# Designing a minibinder for a Prevotella Imm51 family immunity protein

Our target is an Imm51 family immunity protein from Prevotella.

Here is the target sequence: MGNIFKAIKKRLSKRQRPSDGNGGLDVVEDSPYYPFSFLTNDRGEYVLALYADVEYKQDVFEDHELPGNGYDWEKLAKEYISRELPEADEQIGFDSEADMFYAYSEDENVLKQFIMGLKETCEDDDKLASLVENIDKEKICYD

And here is the starting binder, our first parent: SPEDFEPSPVPGYTKKQLRQFKHRLRFLRVEARRAGSPESLKIAAEADALLTALQTADPELGMSPDELDRVIALLEEELAEEAERLRQ

The predicted pose of the binder on its target:
């Protein structure tokens, strides 16, 4: 472990134009997409990320004995699209990990419509419970 | 928030700095994995090692917040350069 960090630092010291640090990315509380982070990447895509340590709506997942991780959020997002935004199904992709929900699209407006609708759904207790119950039923059915 | 300036389990880092670096490293790791080339996968492994060091308060990290910020920026630049190469 220490050797990898020394190697990276050595590579940094040899750079002709040292990188300017940007202070990192965080969840922006003034964003209309809060607690999701709306980002871009080097592939010309728009990205929505939800980091697991933000614990958004964690109580609802825990009530259903789900970890509320990035994979759970991806399943919930797919169900929301199926129910409420089926035209977006082929335009929104996912590459979530346990510690991060990750959704992407080349179409900024589709991704914005998706997240605003998903957030509205998540803030409606009955609708959120219905989506989470669908995930719970899939868990039970696999037994 | 006053909690944002509290010390973290990683000496020399505030709780806010630690959270921000972890988020940035998670995003970098996913982007590097998605690119999928041998060079980008090396970057993903480096991001993963840095993230793990922060999560475990690994004393062998040996970086101040300013140093870590520059290291992450380097990896981000290298990934952007690799992504451009793959497009050509």
């Amino acid at each position: 472990m220490g050797n990898i960090f020394k190697a990276i630092k050595k590579r940094l010291s040899k750079r002709q134009r040292p990188s300017d640090g940007n202070g990192g990315l965080d969840v922006v509380e003034d964003s209309p997409y809060y607690p999701f982070s709306f980002l871009t990447n080097d592939r010309g895509e728009y990205v929505l990320a939800l980091y697991a340590d933000v614990e958004y709506k964690q109580d609802v997942f825990e009530d259903h004995e789900l970890p509320g991780n990035g994979y759970d959020w991806e399943k919930l997002a797919k169900e929301y699209i199926s129910r409420e935004l089926p035209e977006a199904d082929e335009q929104i992709g996912f590459d979530s990990e346990a510690d991060m929900f990750y959704a992407y699209s080349e179409d900024e407006n589709v991704l914005k419509q998706f997240i605003m609708g998903l957030k509205e759904t998540c803030e409606d207790d009955d609708k959120l419970a219905s989506l989470v119950e669908n995930i719970d039923k899939e868990k039970i059915c696999y037994d | 928030s006053p909690e944002d300036f509290e010390p973290s389990p990683v000496p020399g880092y505030t709780k806010k700095q630690l959270r921000q670096f972890k988020h940035r490293l998670r995003f970098l790791r996913v982007e590097a994995r998605r690119a999928g080339s041998p060079e980008s996968l090396k970057i993903a492994a480096e991001a993963d090692a840095l993230l793990t060091a922060l999560q475990t308060a690994d004393p062998e990290l040996g970086m101040s917040p300013d140093e870590l910020d520059r290291v992450i920026a380097l990896l981000e630049e290298e990934l952007a350069e690799e992504a451009e190469r793959l497009r050509q």

Every structure and every effect on binding that follows is a computational prediction, with no experimental confirmation.

## R34K

Let's begin on binder helix 1. R34 forms salt bridges with target E45 and D95, hydrogen-bonds to Y102 and rests against Y104. For the R34K variant, the predicted strength of binding shrinks sharply. Lysine still reaches target D95 and Y102, but loses E45, Y104 and the hydrogen bond. Its single amino group probably cannot serve as many partners as arginine's broad guanidinium. We keep the parent.

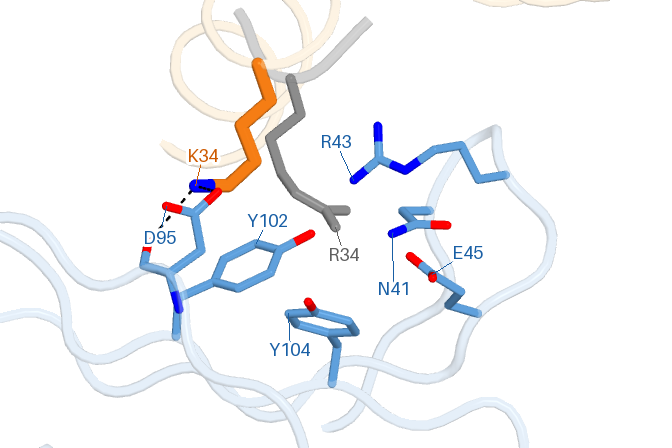
R34K near target E45, D95, Y102 and Y104, with the old side chain gray, the new one orange and target residues blue. Throughout, dashed lines are the polar contacts of just the one model drawn; the text goes by what most predictions agree on, which may be fewer bonds.

## L61V and A73N

L61, in a binder loop, lies against target F5, while A73 on helix 3 grazes target S19 and D20. Were the binder to take on L61V and A73N, we would expect essentially no change in binding. The shorter valine nearly loses F5, and the asparagine meets target G21. These changes may be minor, or they may cancel. Neither is kept.

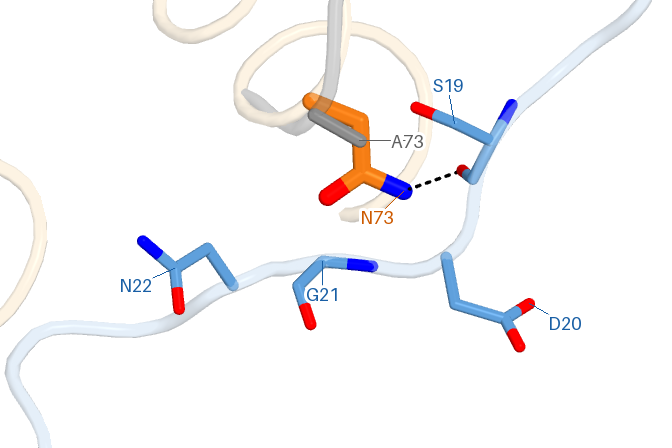
A73N beside target S19, D20 and G21.

## L74F

On binder helix 3, L74 sits against target R11, L12 and R15. For L74F, the prediction is binding unchanged relative to the parent. The ring adds target I8, but binder V71 loses that same contact, which suggests an even trade. Leucine stays.

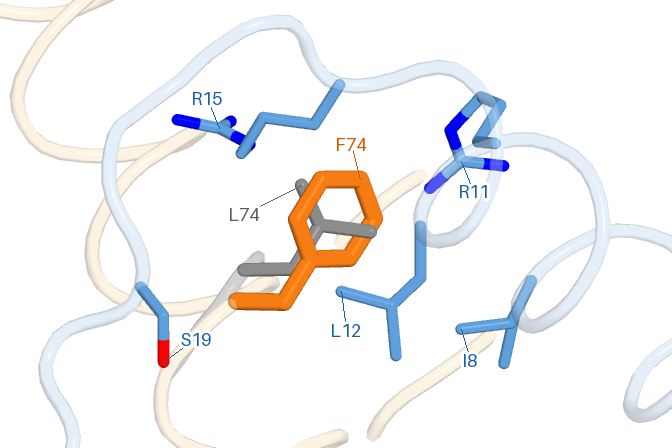
L74F among target I8, R11, L12 and R15.

## V30H

Back on helix 1, binder V30 touches target E97, M100 and Y102. With V30H, the binder is expected to bind more tightly. Histidine keeps those neighbors and hydrogen-bonds to both the backbone and the side chain of target D95. The likely advantage is a ring that packs while offering polar atoms to an acidic loop. This variant becomes the parent.

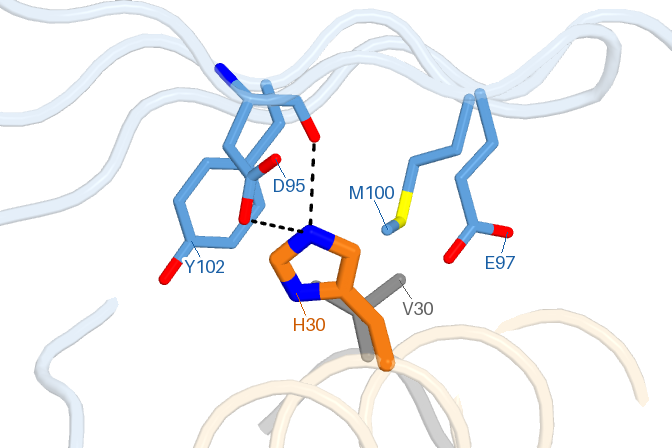
V30H with target D95, E97, M100 and Y102.

## H23F and E31T

Now take two helix 1 substitutions together, H23F and E31T. Binder H23 leans on target Y51 and hydrogen-bonds to D53, while binder E31 hydrogen-bonds to target Y102. The computed verdict is strongly destabilizing for binding. Phenylalanine lies against target S37, L39, A49 and Y51, and threonine against D42, but both hydrogen bonds disappear. That may explain the loss, though we cannot divide the blame. The pair is dropped.

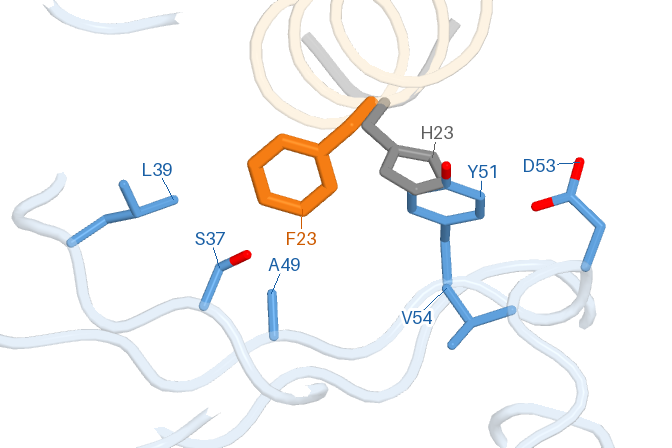
H23F near target S37, L39, Y51 and D53.

## L74F again

In the current parent, binder L74 still contacts target R11, L12 and R15. L74F here is predicted to be on par with the parent. Once more the ring takes over target I8 from binder V71, apparently for no net gain, so we keep leucine.

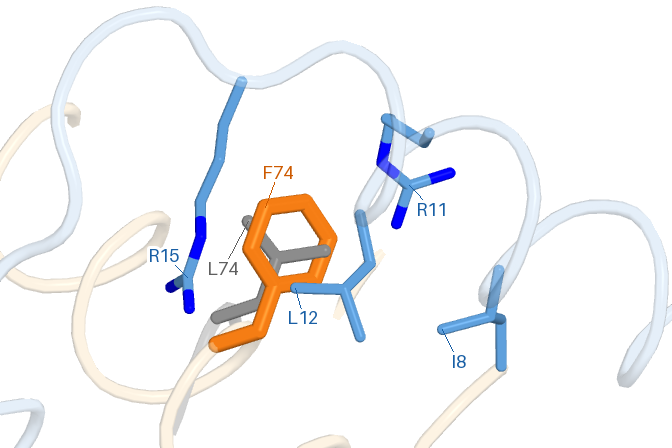
L74F beside target I8, R11, L12 and R15.

## H23Y and R87N

Binder H23 hydrogen-bonds to target D53, and R87, at the end of helix 3, to the backbone of target D42. For the variant with H23Y and R87N, modelled binding weakens. Tyrosine touches target V27, Y51 and V54 but gives up D53, and the asparagine finds no lasting partner. Either missing hydrogen bond could matter. The parent stands.

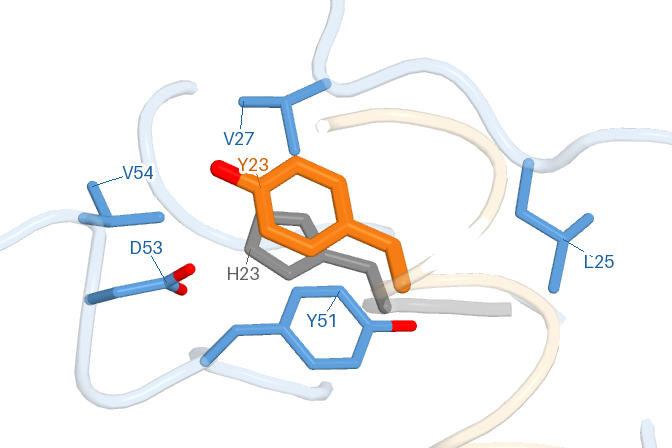
H23Y with target V27, Y51, D53 and V54.

## D69R

D69, on binder helix 3, only brushes target G21 and N22. If we make D69R, the predicted result is about the same binding. Arginine gains a hydrogen bond to N22, but on a glycine-rich, presumably mobile loop, that may be worth little. We leave it behind.

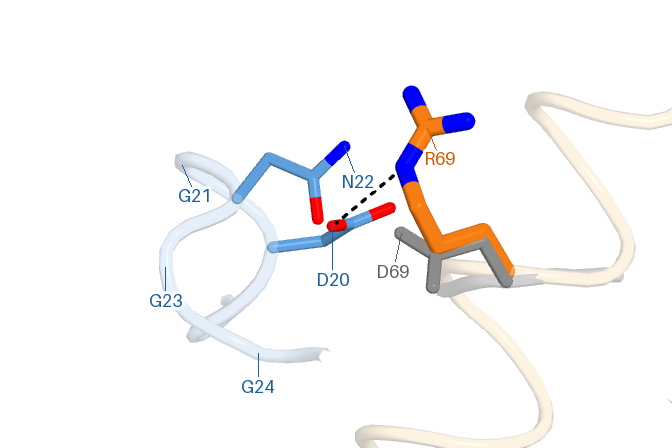
D69R along the target stretch from D20 to G24.

## E60T and R70N

Binder loop residue E60 hydrogen-bonds to the backbone of target G2, and R70 on helix 3 skims target L12 and S19. For E60T with R70N, the computed call is unchanged binding. Threonine makes a backbone hydrogen bond with target N3, while asparagine has no consistent contact. Nearby contacts come and go, perhaps balancing out. Neither substitution goes forward.

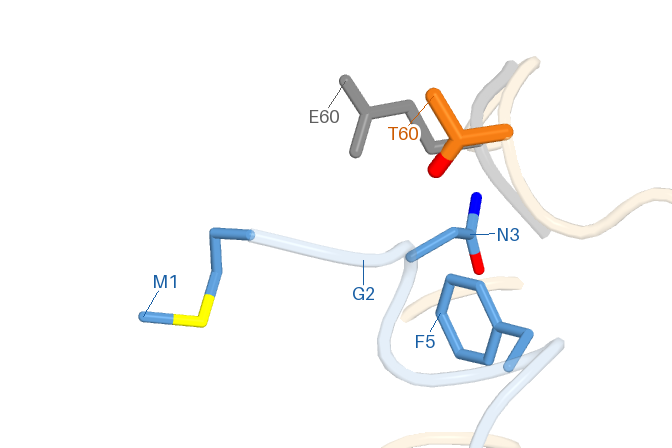
E60T near target M1, G2, N3 and F5.

## Q20V and R26I

On binder helix 1, Q20 hardly reaches target V27, while R26 lies against target Y51 and forms a salt bridge with D99. With Q20V and R26I, the binder is expected to hold on more tightly. Valine meets target L25. Isoleucine gives up the salt bridge but still touches Y51 and D99, and both it and binder F27 now reach target M100. Better hydrophobic packing is a plausible reason, though the credit belongs to the pair. This is our new parent.

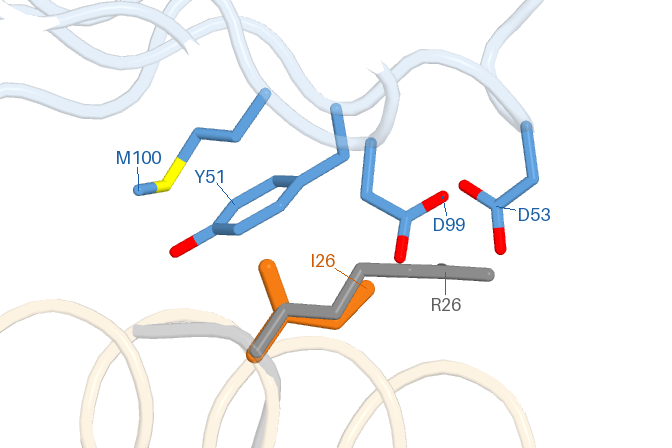
R26I with target Y51, D53, D99 and M100.

## D69F

In this parent, binder D69 rests on target G23 and G24. The change is D69F, and the predicted verdict is neutral for binding. The ring keeps both glycines and adds target D20, but this loop probably offers no pocket to bury it in. Aspartate stays.

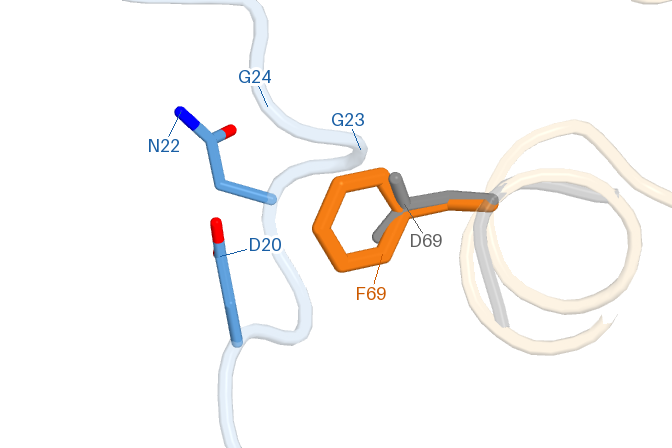
D69F beside target D20, G23 and G24.

## D69E

What about D69E, which lengthens the acid lying against target G23 and G24? It is predicted to bind about as well as the parent. Glutamate holds no stable contact with the target, which suggests that this position contributes little. The parent is unchanged.

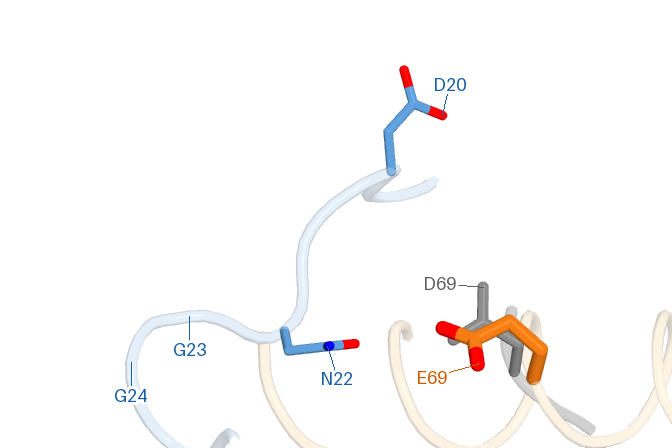
D69E near target N22, G23 and G24.

## F27V and E31W

On binder helix 1, F27 nestles among target L39, M100 and Y102, and binder E31 hydrogen-bonds to that same tyrosine. For the variant with F27V and E31W, predicted binding strength falls steeply. The binder shifts on the target: valine now meets target L25 and Y51, while tryptophan touches L39 and hydrogen-bonds to Y51. Binder H23 loses target D53, and binder R29 its salt bridge to target E97. Shrinking one side chain while enlarging another probably spoils the helix's fit. We discard both.

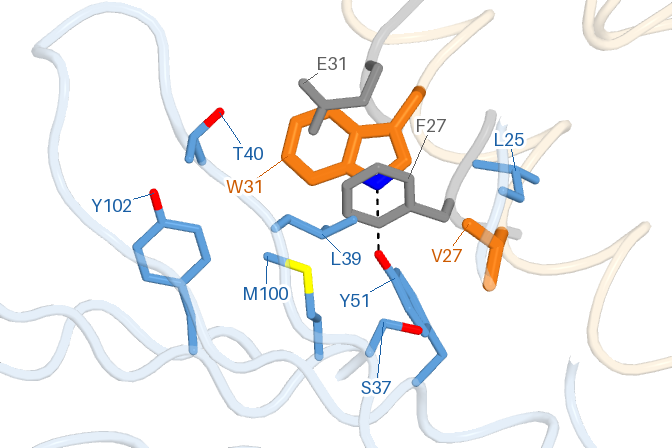
F27V and E31W with target L25, L39, Y51, M100 and Y102.

## I26R and L61F

Binder I26 contacts target Y51, D99 and M100, and binder L61 contacts target F5. Were we to restore arginine with I26R and add L61F, the expected result would be weaker binding. Phenylalanine stays on F5. Arginine forms salt bridges with target D53 and D99, yet neither it nor binder F27 touches M100. This hints that packing outweighs charge pairing here, although L61F may contribute to the loss. We stay with the parent.

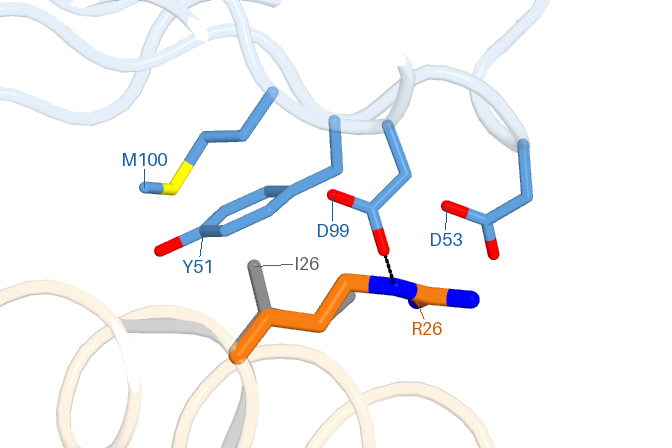
I26R among target Y51, D53, D99 and M100.

## A53L

Over on binder helix 2, A53 touches target F5. For A53L, the prediction is binding level with the parent. Leucine also touches F5, but binder L61 loses its contact there, so the added bulk may simply displace a neighbor. Alanine stays.

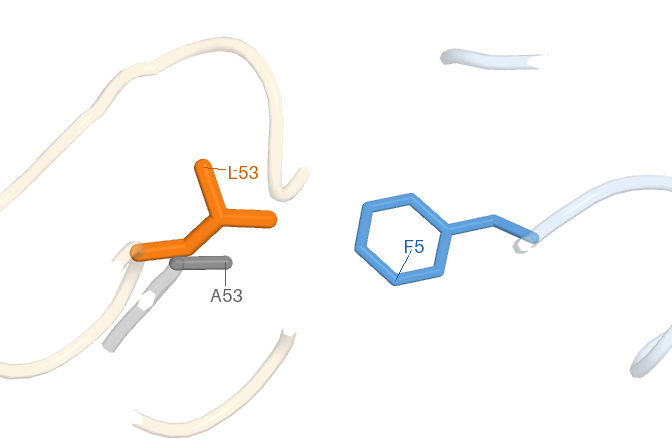
A53L next to target F5.

## E60D

Recall that binder E60 hydrogen-bonds to the backbone of target G2. With E60D, the binder is expected to bind about as tightly. The shorter acid trades that bond for contact with target M1. The end of a chain is often mobile, which may explain the indifference. We keep glutamate.

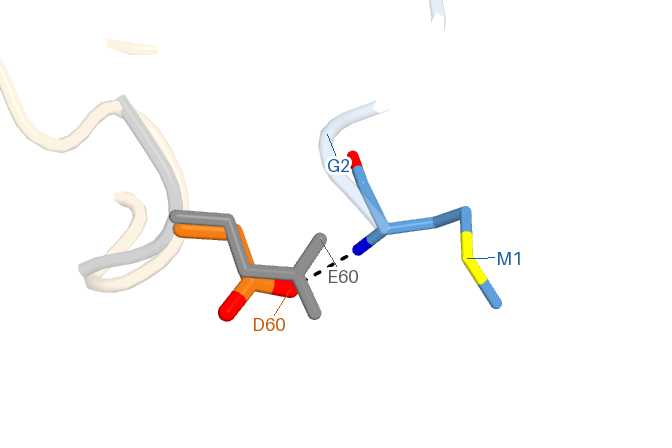
E60D beside target M1 and G2.

## A49V

Binder A49, on helix 2, lies against target I4. The substitution is A49V, and the computed verdict is neutral. Valine reaches target F5 and I8 as well, while binder E46 loses target I4 and binder G62 loses its backbone hydrogen bond to target K9. Gains and losses seem to offset each other, and we do not carry it forward.

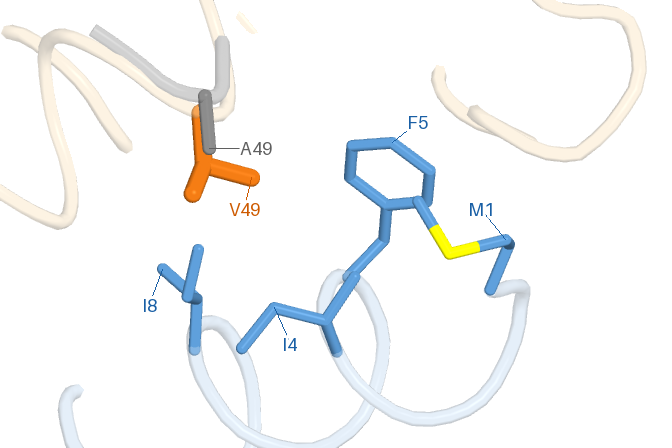
A49V with target I4, F5 and I8.

## H23K and D58W

Binder H23 still touches target Y51 and hydrogen-bonds to D53, while D58, in a binder loop, only grazes target M1 and F5. H23K with D58W is predicted to make a poorer binder than the parent. Lysine keeps Y51 but, despite its charge, does not pair with D53, and tryptophan settles on no target residue. Losing D53 is a plausible cause, as in the other position 23 variants, though none isolates it. Both substitutions are dropped.

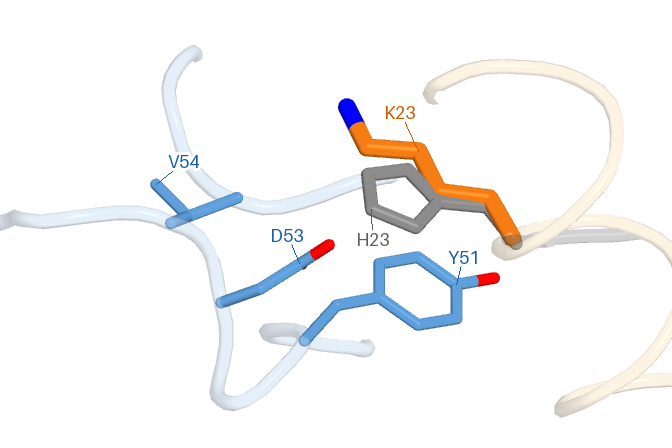
H23K near target Y51, D53 and V54.

## The design and its target

Our best design overall carries Q20V, R26I and V30H. It is predicted to bind far better than the starting binder, and its interface is modelled with confidence.

Here is its sequence: SPEDFEPSPVPGYTKKQLRVFKHRLIFLRHEARRAGSPESLKIAAEADALLTALQTADPELGMSPDELDRVIALLEEELAEEAERLRQ

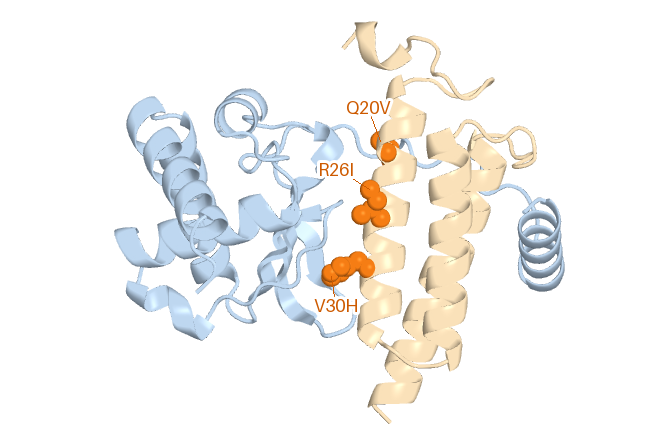
The whole final complex, with the target pale blue, the binder pale orange and the Q20V, R26I and V30H side chains as orange spheres.

So what does this target want? The predictions favor a binder whose helix 1 fits closely against the target's strand residues L39, Y51, M100 and Y102. They favor hydrophobic side chains at binder positions 20 and 26, which gain as a pair, alongside the aromatic F27. At position 30 they prefer histidine, which packs while hydrogen-bonding to the backbone of target D95.

Around that patch, they favor keeping specific polar partners: binder R34 with target E45 and D95, binder H23 with target D53, and binder E31 with target Y102. The case for R34 is the most direct, since even lysine costs a great deal. For H23, F27 and E31, the evidence comes from paired substitutions.

Binder helices 2 and 3 and the loop between them contact the target's N-terminal region, but variants confined to them leave predicted binding about the same, even when they add bulk or contacts. What the predictions caution against is shortening R34, giving up the hydrogen bonds of H23 and E31, or disturbing the packing around target M100, even in exchange for salt bridges.